# Changing a nanobody against a PemK/MazF family toxin

The target is a bacterial type II toxin-antitoxin system toxin of the PemK/MazF family.

Target sequence: MPRTPSMITGGKSTAHARGDIVLLPFPFRDLDTTKVRPAVVISGKAYNRQGDLIVAAITTHPPRFPTGYRLSGWKEANLIAPSIVRMQLATVAEERVLHSPGKVNRDDLVEIEKRLSEVFELDKAKLSASRDRWT

Starting nanobody, numbered sequentially rather than by an antibody scheme: QVQLQESGGGLVQPGGSLRLSCAASGRTEGVTRASWFRQAPGKEREFVAVARVIDGFTFYADSVQGRFTVSRDDAKNTVYLQMNSLKPEDTAVYYCAIRIRGSSGVFYDYWGQGTQVTVSS

This is the structural model for those sequences.
Amino acid sequence: MPRTPSMITGGKSTAHARGDIVLLPFPFRDLDTTKVRPAVVISGKAYNRQGDLIVAAITTHPPRFPTGYRLSGWKEANLIAPSIVRMQLATVAEERVLHSPGKVNRDDLVEIEKRLSEVFELDKAKLSASRDRWT
Amino acid sequence: QVQLQESGGGLVQPGGSLRLSCAASGRTEGVTRASWFRQAPGKEREFVAVARVIDGFTFYADSVQGRFTVSRDDAKNTVYLQMNSLKPEDTAVYYCAIRIRGSSGVFYDYWGQGTQVTVSS
């Protein structure tokens, strides 16, 4: 008797974690809202449990902005073509997600996180050193 | 609690059609999407189709686009999968799954037991 899908998904984490790829029709500037597009979840599980996801757009077009990141593991993420993560961010309701085909690999996730840190001008080393210096 | 019961599977010749049903009973308030998956022997379960409840938007795996149609009957709490132009590659156990708004930490909250579809000459 084949295993039921509920045994595979029972008791696990939230529906989406950082690095998960989601599909939904969502608008960019010149909108075809019927076109399904991939995005990578960049918000963490604790945030995501509240019902919203923060995502970064994925595209097959050449990078328009210097902060884009070309995925090395796009095949293993179940994307159909070489793909670029753009630093075009959006908050989307989880209920608007259609499907999650896969997730980015560990190395790609590290590089995406570096790009996010650059966009937001975050510096974890400075934050850690400042805290240690005052203790 | 929700119980999902699939029906409509069977044996069919290539080029034939089948219509699967997935009847939901119990506390069905707050369903946000309903989906079909399938699993062939020795293969991983794969996505087939989804209907998003808020607006009725549908989306399909490339392998079934143009041949399969997912729909819902809200009054009957039932999701359908119309399968046309069936191919031997469509042979699998078909599962329905639903997501309920904001409740659990799982990807789909409820799954059916599956119905066998066999396409052979």

All structures and binding effects described here are computed, not measured.

## Step 1: Thr32Leu and Val106Arg

On this prediction, Thr32Leu with Val106Arg would make binding weaker. In CDR1, leucine rests against target Glu95 as threonine did, offering its charge no partner. In CDR3, valine grazed target Ser13 and Ala15, and arginine only grazes Ser13 and Thr14. The pose shifts, and neither change can be blamed alone. The starting design remains the baseline.

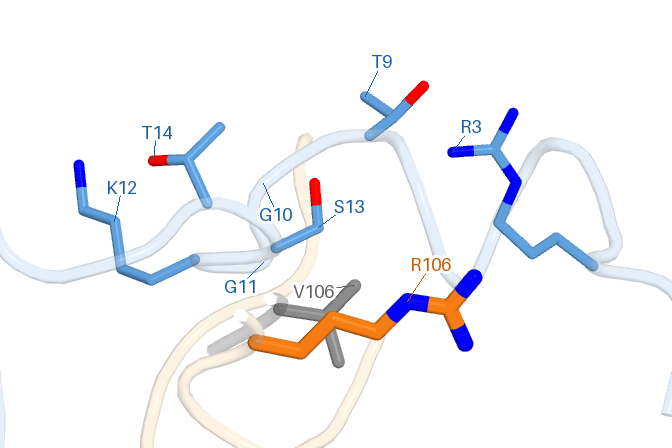
Val106Arg near target Gly10 to Thr14, with the old side chain gray, the new one orange and target residues blue. Each close-up shows one of several predicted models, with close polar atoms joined by dashes; the text goes by what most predictions agree on, which may be fewer bonds.

## Step 2: Phe59Met and Phe107Leu

In this model, Phe59Met with Phe107Leu appears to leave the nanobody far worse at binding. Phe59 in CDR2 covered the target's hydrophobic Leu23, Val36 and Leu98, while Phe107 in CDR3 lay against its Ala15, His16 and Ser100. With both rings gone, the complex cannot be modelled reliably. Both changes are dropped.

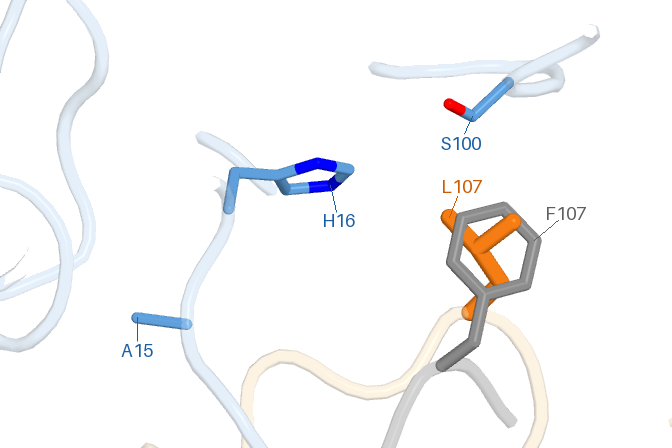
Phe107Leu with target Ala15, His16 and Ser100.

## Step 3: Thr32Arg and Tyr108Gln

For Thr32Arg with Tyr108Gln, the predicted direction of binding is upward. Arginine keeps threonine's contact with target Glu95 and adds a salt bridge to it. In CDR3, Tyr108 only brushed target Leu98, and glutamine instead brushes Lys12 and Ser13.

The pose shifts, bringing binder Phe37 onto target His99 and binder Ile54 onto Glu95, while binder Arg101 loses its own bridge to Glu95. Charge pairing at position 32 may help, but the credit belongs to both changes, which enter the baseline together.

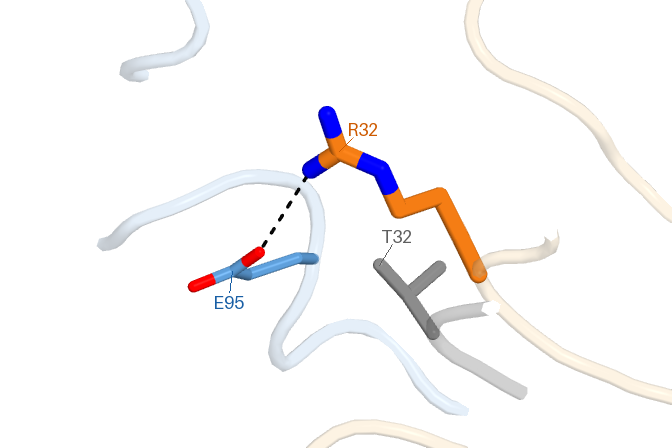
Thr32Arg beside target Glu95.

## Step 4: Arg101Asn

Arg101Asn likely favors complex formation. Without its salt bridge, this CDR3 arginine only skimmed target Arg49, Gln50 and Gly51, and asparagine makes no lasting contact. Removing a positive charge near Arg49 may relieve repulsion. Elsewhere, binder Gln108 settles against target Lys12, and binder Arg33 regains a hydrogen bond to the Glu94 backbone. Asn101 is carried forward.

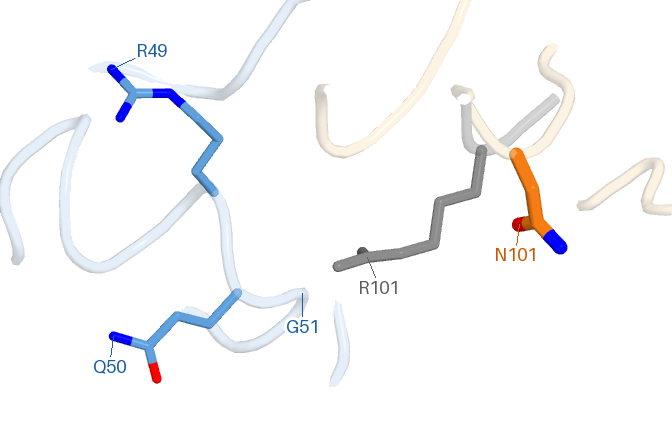
Arg101Asn near target Arg49, Gln50 and Gly51.

## Step 5: Phe107Leu

On this prediction, Phe107Leu alone would make binding about the same. Leucine keeps the backbone hydrogen bond with target Thr14 and the contact with Glu94, but gives up the ring's packing on Thr14, Ala15 and His16. The ring seems dispensable here. That casts suspicion on Phe59Met in step 2, although the baseline was different then. Phe107 stays.

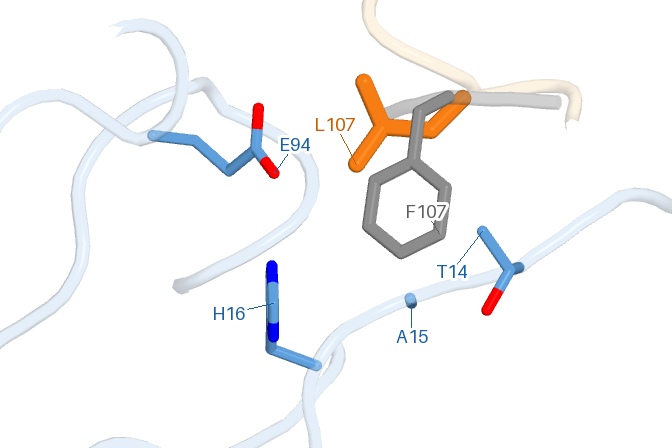
Phe107Leu with target Thr14, Ala15, His16 and Glu94.

## Step 6: Phe57Trp

Phe57Trp appears to leave the modelled nanobody much worse at binding. This CDR2 phenylalanine sat against target Pro25, Val36 and Leu98, and with tryptophan no dependable pose emerges. The larger ring may not fit this hydrophobic patch. The baseline keeps Phe57.

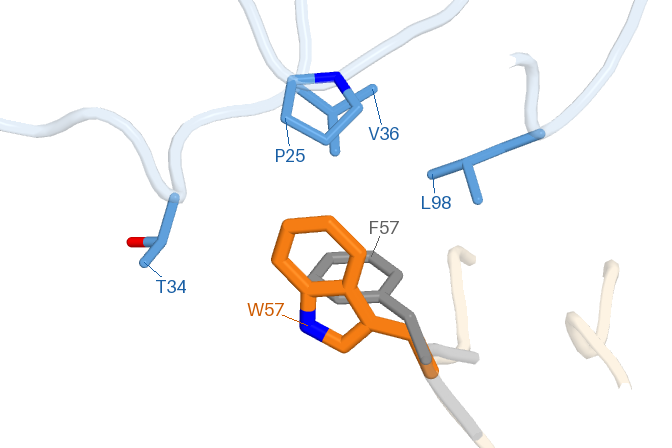
Phe57Trp with target Pro25, Thr34, Val36 and Leu98.

## Step 7: Arg52Lys

With Arg52Lys, predicted binding moves sharply downward. The CDR2 arginine lay against target Pro25, Arg96 and Leu98 and hydrogen-bonded to the Arg96 backbone, despite their like charges. Lysine bonds to the backbone of Glu95 and Val97 instead, and packs only on Leu98. Binder Arg33 also loses its salt bridge to target Glu94, and new polar contacts from binder Arg32 and Asn101 do not compensate.

Since the charge is conserved, arginine's reach and flat guanidinium group are probably what matter. Arg52 is retained.

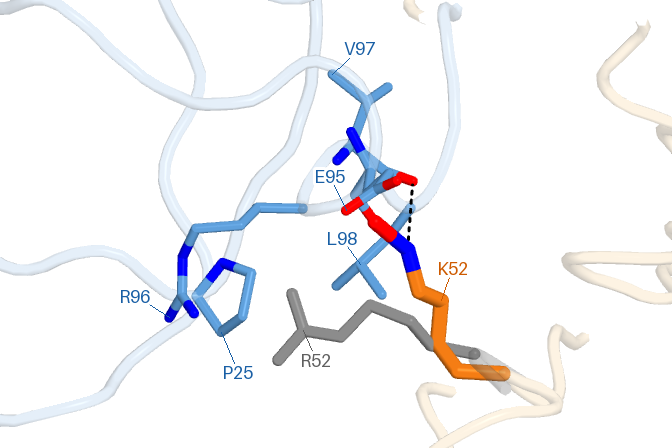
Arg52Lys with target Pro25 and Glu95 to Leu98.

## Step 8: Val106Leu

Val106Leu likely promotes complex formation. Valine packed only on target Arg49, whereas leucine keeps that contact and also reaches Ser13, Thr14 and Ala15. The longer nonpolar side chain plausibly fills the space between these two parts of the target. Binder Arg33 meanwhile trades a backbone hydrogen bond with target Glu94 for one with Leu98. Leu106 joins the baseline.

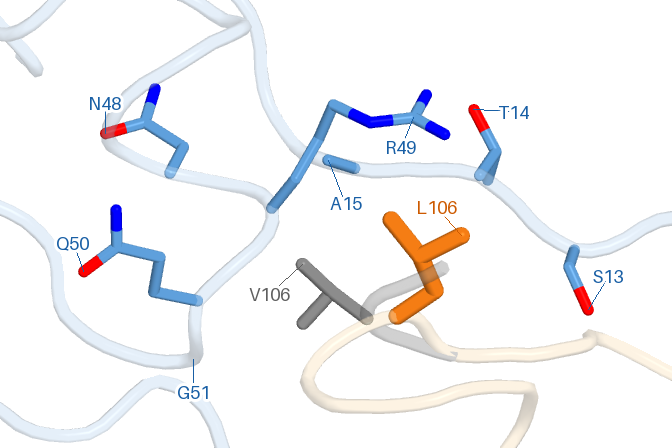
Val106Leu with target Ser13 to Ala15 and Asn48 to Gly51.

## Step 9: Arg99Asn

On this prediction, Arg99Asn would make binding much weaker. This CDR3 arginine formed a salt bridge with target Glu94 and a hydrogen bond with His16. Asparagine, shorter and neutral, probably cannot serve both partners, and the variant has no reliable pose. Unlike the arginine replaced in step 4, this one was well engaged, and it stays.

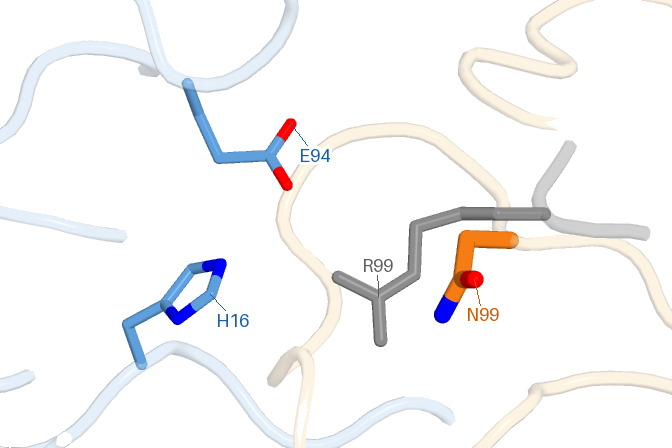
Arg99Asn with target His16 and Glu94.

## Step 10: Leu106Gly and Gln108Tyr

In this model, Leu106Gly with Gln108Tyr appears to leave the nanobody far poorer at binding. Glycine gives up leucine's packing and offers only a backbone hydrogen bond to target Ser13. Gln108 had come to lie along target Gly11 to Ser13, bonding to Ser13 and the Gly11 backbone, while tyrosine merely brushes Leu98.

The pose shifts, and binder Arg33 loses contacts with target Val97 and Leu98. Either change could loosen CDR3's hold, and neither is kept.

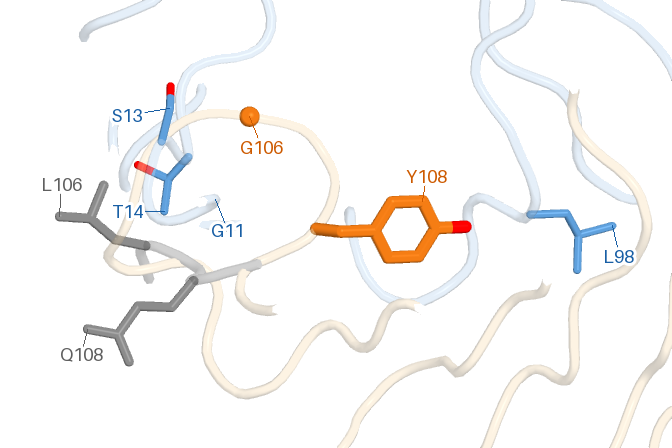
Leu106Gly and Gln108Tyr with target Gly11, Ser13, Thr14 and Leu98, the old binder laid onto the new pose.

## Step 11: Tyr110Met

For Tyr110Met, the computed trend in binding is steeply downward. The CDR3 tyrosine lay on target Gly10 and Gly11, whereas methionine hardly reaches Gly11. Glycines expose their backbone, which may suit a flat ring better than a flexible chain. Binder Arg33 also loses its hydrogen bond to the target's Leu98 backbone. Tyr110 remains.

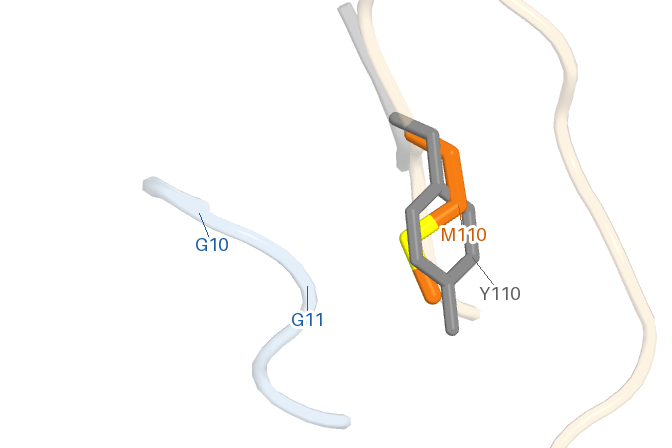
Tyr110Met beside target Gly10 and Gly11.

## Step 12: Arg32Gly and Ser103Leu

Arg32Gly with Ser103Leu likely disfavors complex formation strongly. In the baseline, Arg32 bridges to target Glu94 and rests on Glu95, while Ser103 in CDR3 only grazes target Ser13. The variant cannot be placed with confidence. Losing the arginine is the more obvious cost, but leucine could also disturb CDR3. Both changes are discarded.

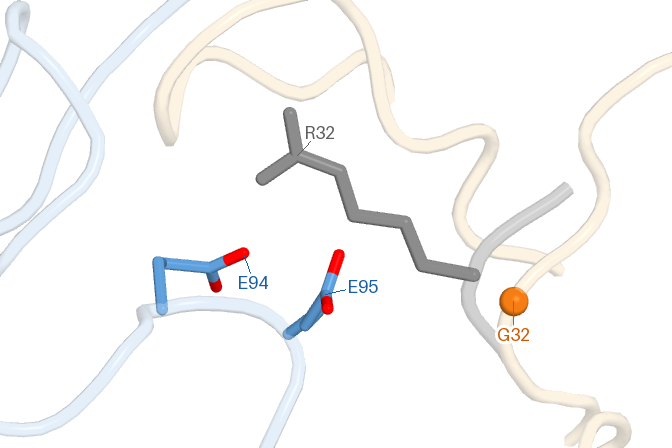
Arg32Gly with target Glu94 and Glu95.

## Step 13: Asp109Asn

On this prediction, Asp109Asn would weaken binding greatly. The CDR3 aspartate made only glancing contact with target Gly11, yet with asparagine no trustworthy pose is found. Target contacts do not explain this, though the negative charge might help shape the binder's own loop. Asp109 stays.

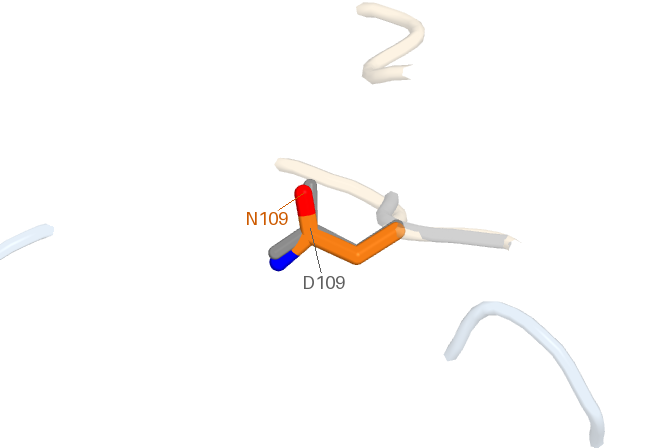
Asp109Asn, with the variant laid onto the earlier pose and no target residue close enough to draw.

## Step 14: Arg32Leu and Leu106Arg

Arg32Leu with Leu106Arg appears to leave the modelled nanobody worse at binding. Leu32 still touches target Glu95 but cannot form the salt bridge with Glu94. Arg106 finds no stable contact where leucine spanned target Ser13 to Ala15 and Arg49, perhaps because Arg49 repels it. Binder Gly105 also loses its backbone hydrogen bond with Arg49. As in step 1, the two effects cannot be separated, and the baseline holds.

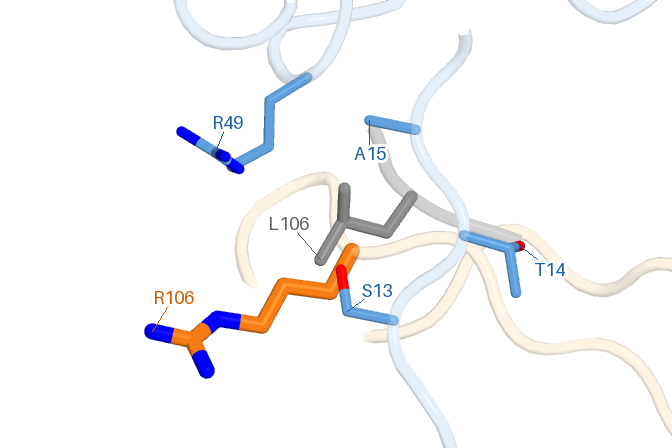
Leu106Arg with target Ser13, Thr14, Ala15 and Arg49.

## Step 15: Ser104Asn and Phe107Leu

With Ser104Asn and Phe107Leu, predicted binding heads downward. Ser104 in CDR3 brushed target Arg49, and asparagine has no persistent contact. Leu107 again keeps the Thr14 backbone bond and the Glu94 contact while shedding the ring's other packing. Binder Gly105 loses its bond to Arg49 too.

Phe107Leu was neutral in step 5, so Asn104 may be responsible, but that step preceded Leu106 and does not settle the question. Neither change is adopted.

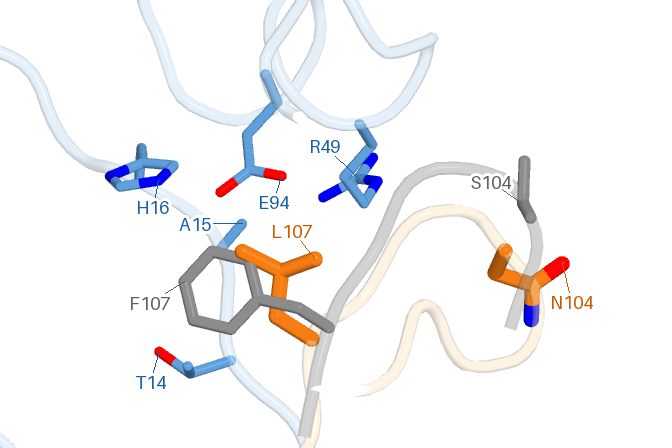
Ser104Asn and Phe107Leu with target Thr14, Ala15, His16, Arg49 and Glu94.

## The resulting design

The best design is the baseline from step 8, carrying Thr32Arg, Arg101Asn, Val106Leu and Tyr108Gln. It is predicted to bind far better than the starting nanobody, with a confidently modelled interface.

Final sequence: QVQLQESGGGLVQPGGSLRLSCAASGRTEGVRRASWFRQAPGKEREFVAVARVIDGFTFYADSVQGRFTVSRDDAKNTVYLQMNSLKPEDTAVYYCAIRINGSSGLFQDYWGQGTQVTVSS

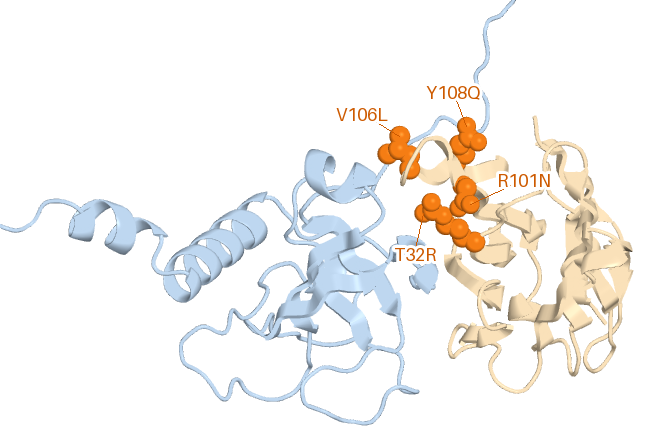
The final complex, with the target pale blue, the binder pale orange and side chains that differ from the start as orange spheres.

## What this target wants from a binder

Around the target's acidic Glu94 and Glu95, the predictions favor arginines at binder positions 32, 33 and 99. Among these, only Arg99 was changed alone. On the hydrophobic patch of target Leu23, Pro25, Val36 and Leu98, they favor phenylalanine at binder position 57 and probably 59, alongside Arg52, which combines packing with a backbone hydrogen bond.

Along the target's Gly10 to His16 loop, they favor leucine at binder position 106, tyrosine at 110 and, on evidence from paired changes, glutamine at 108. Position 107 bonds through its backbone and tolerates leucine in at least one background. Near target Arg49, neutral asparagine is preferred over arginine at binder position 101.

The predictions argue against positive charge near target Arg49, a bulkier ring at binder position 57 and the loss of the ring at 110. They also caution against assuming that a conservative change is safe: both Arg52Lys and Asp109Asn carry large predicted costs, even though Asp109 scarcely meets the target.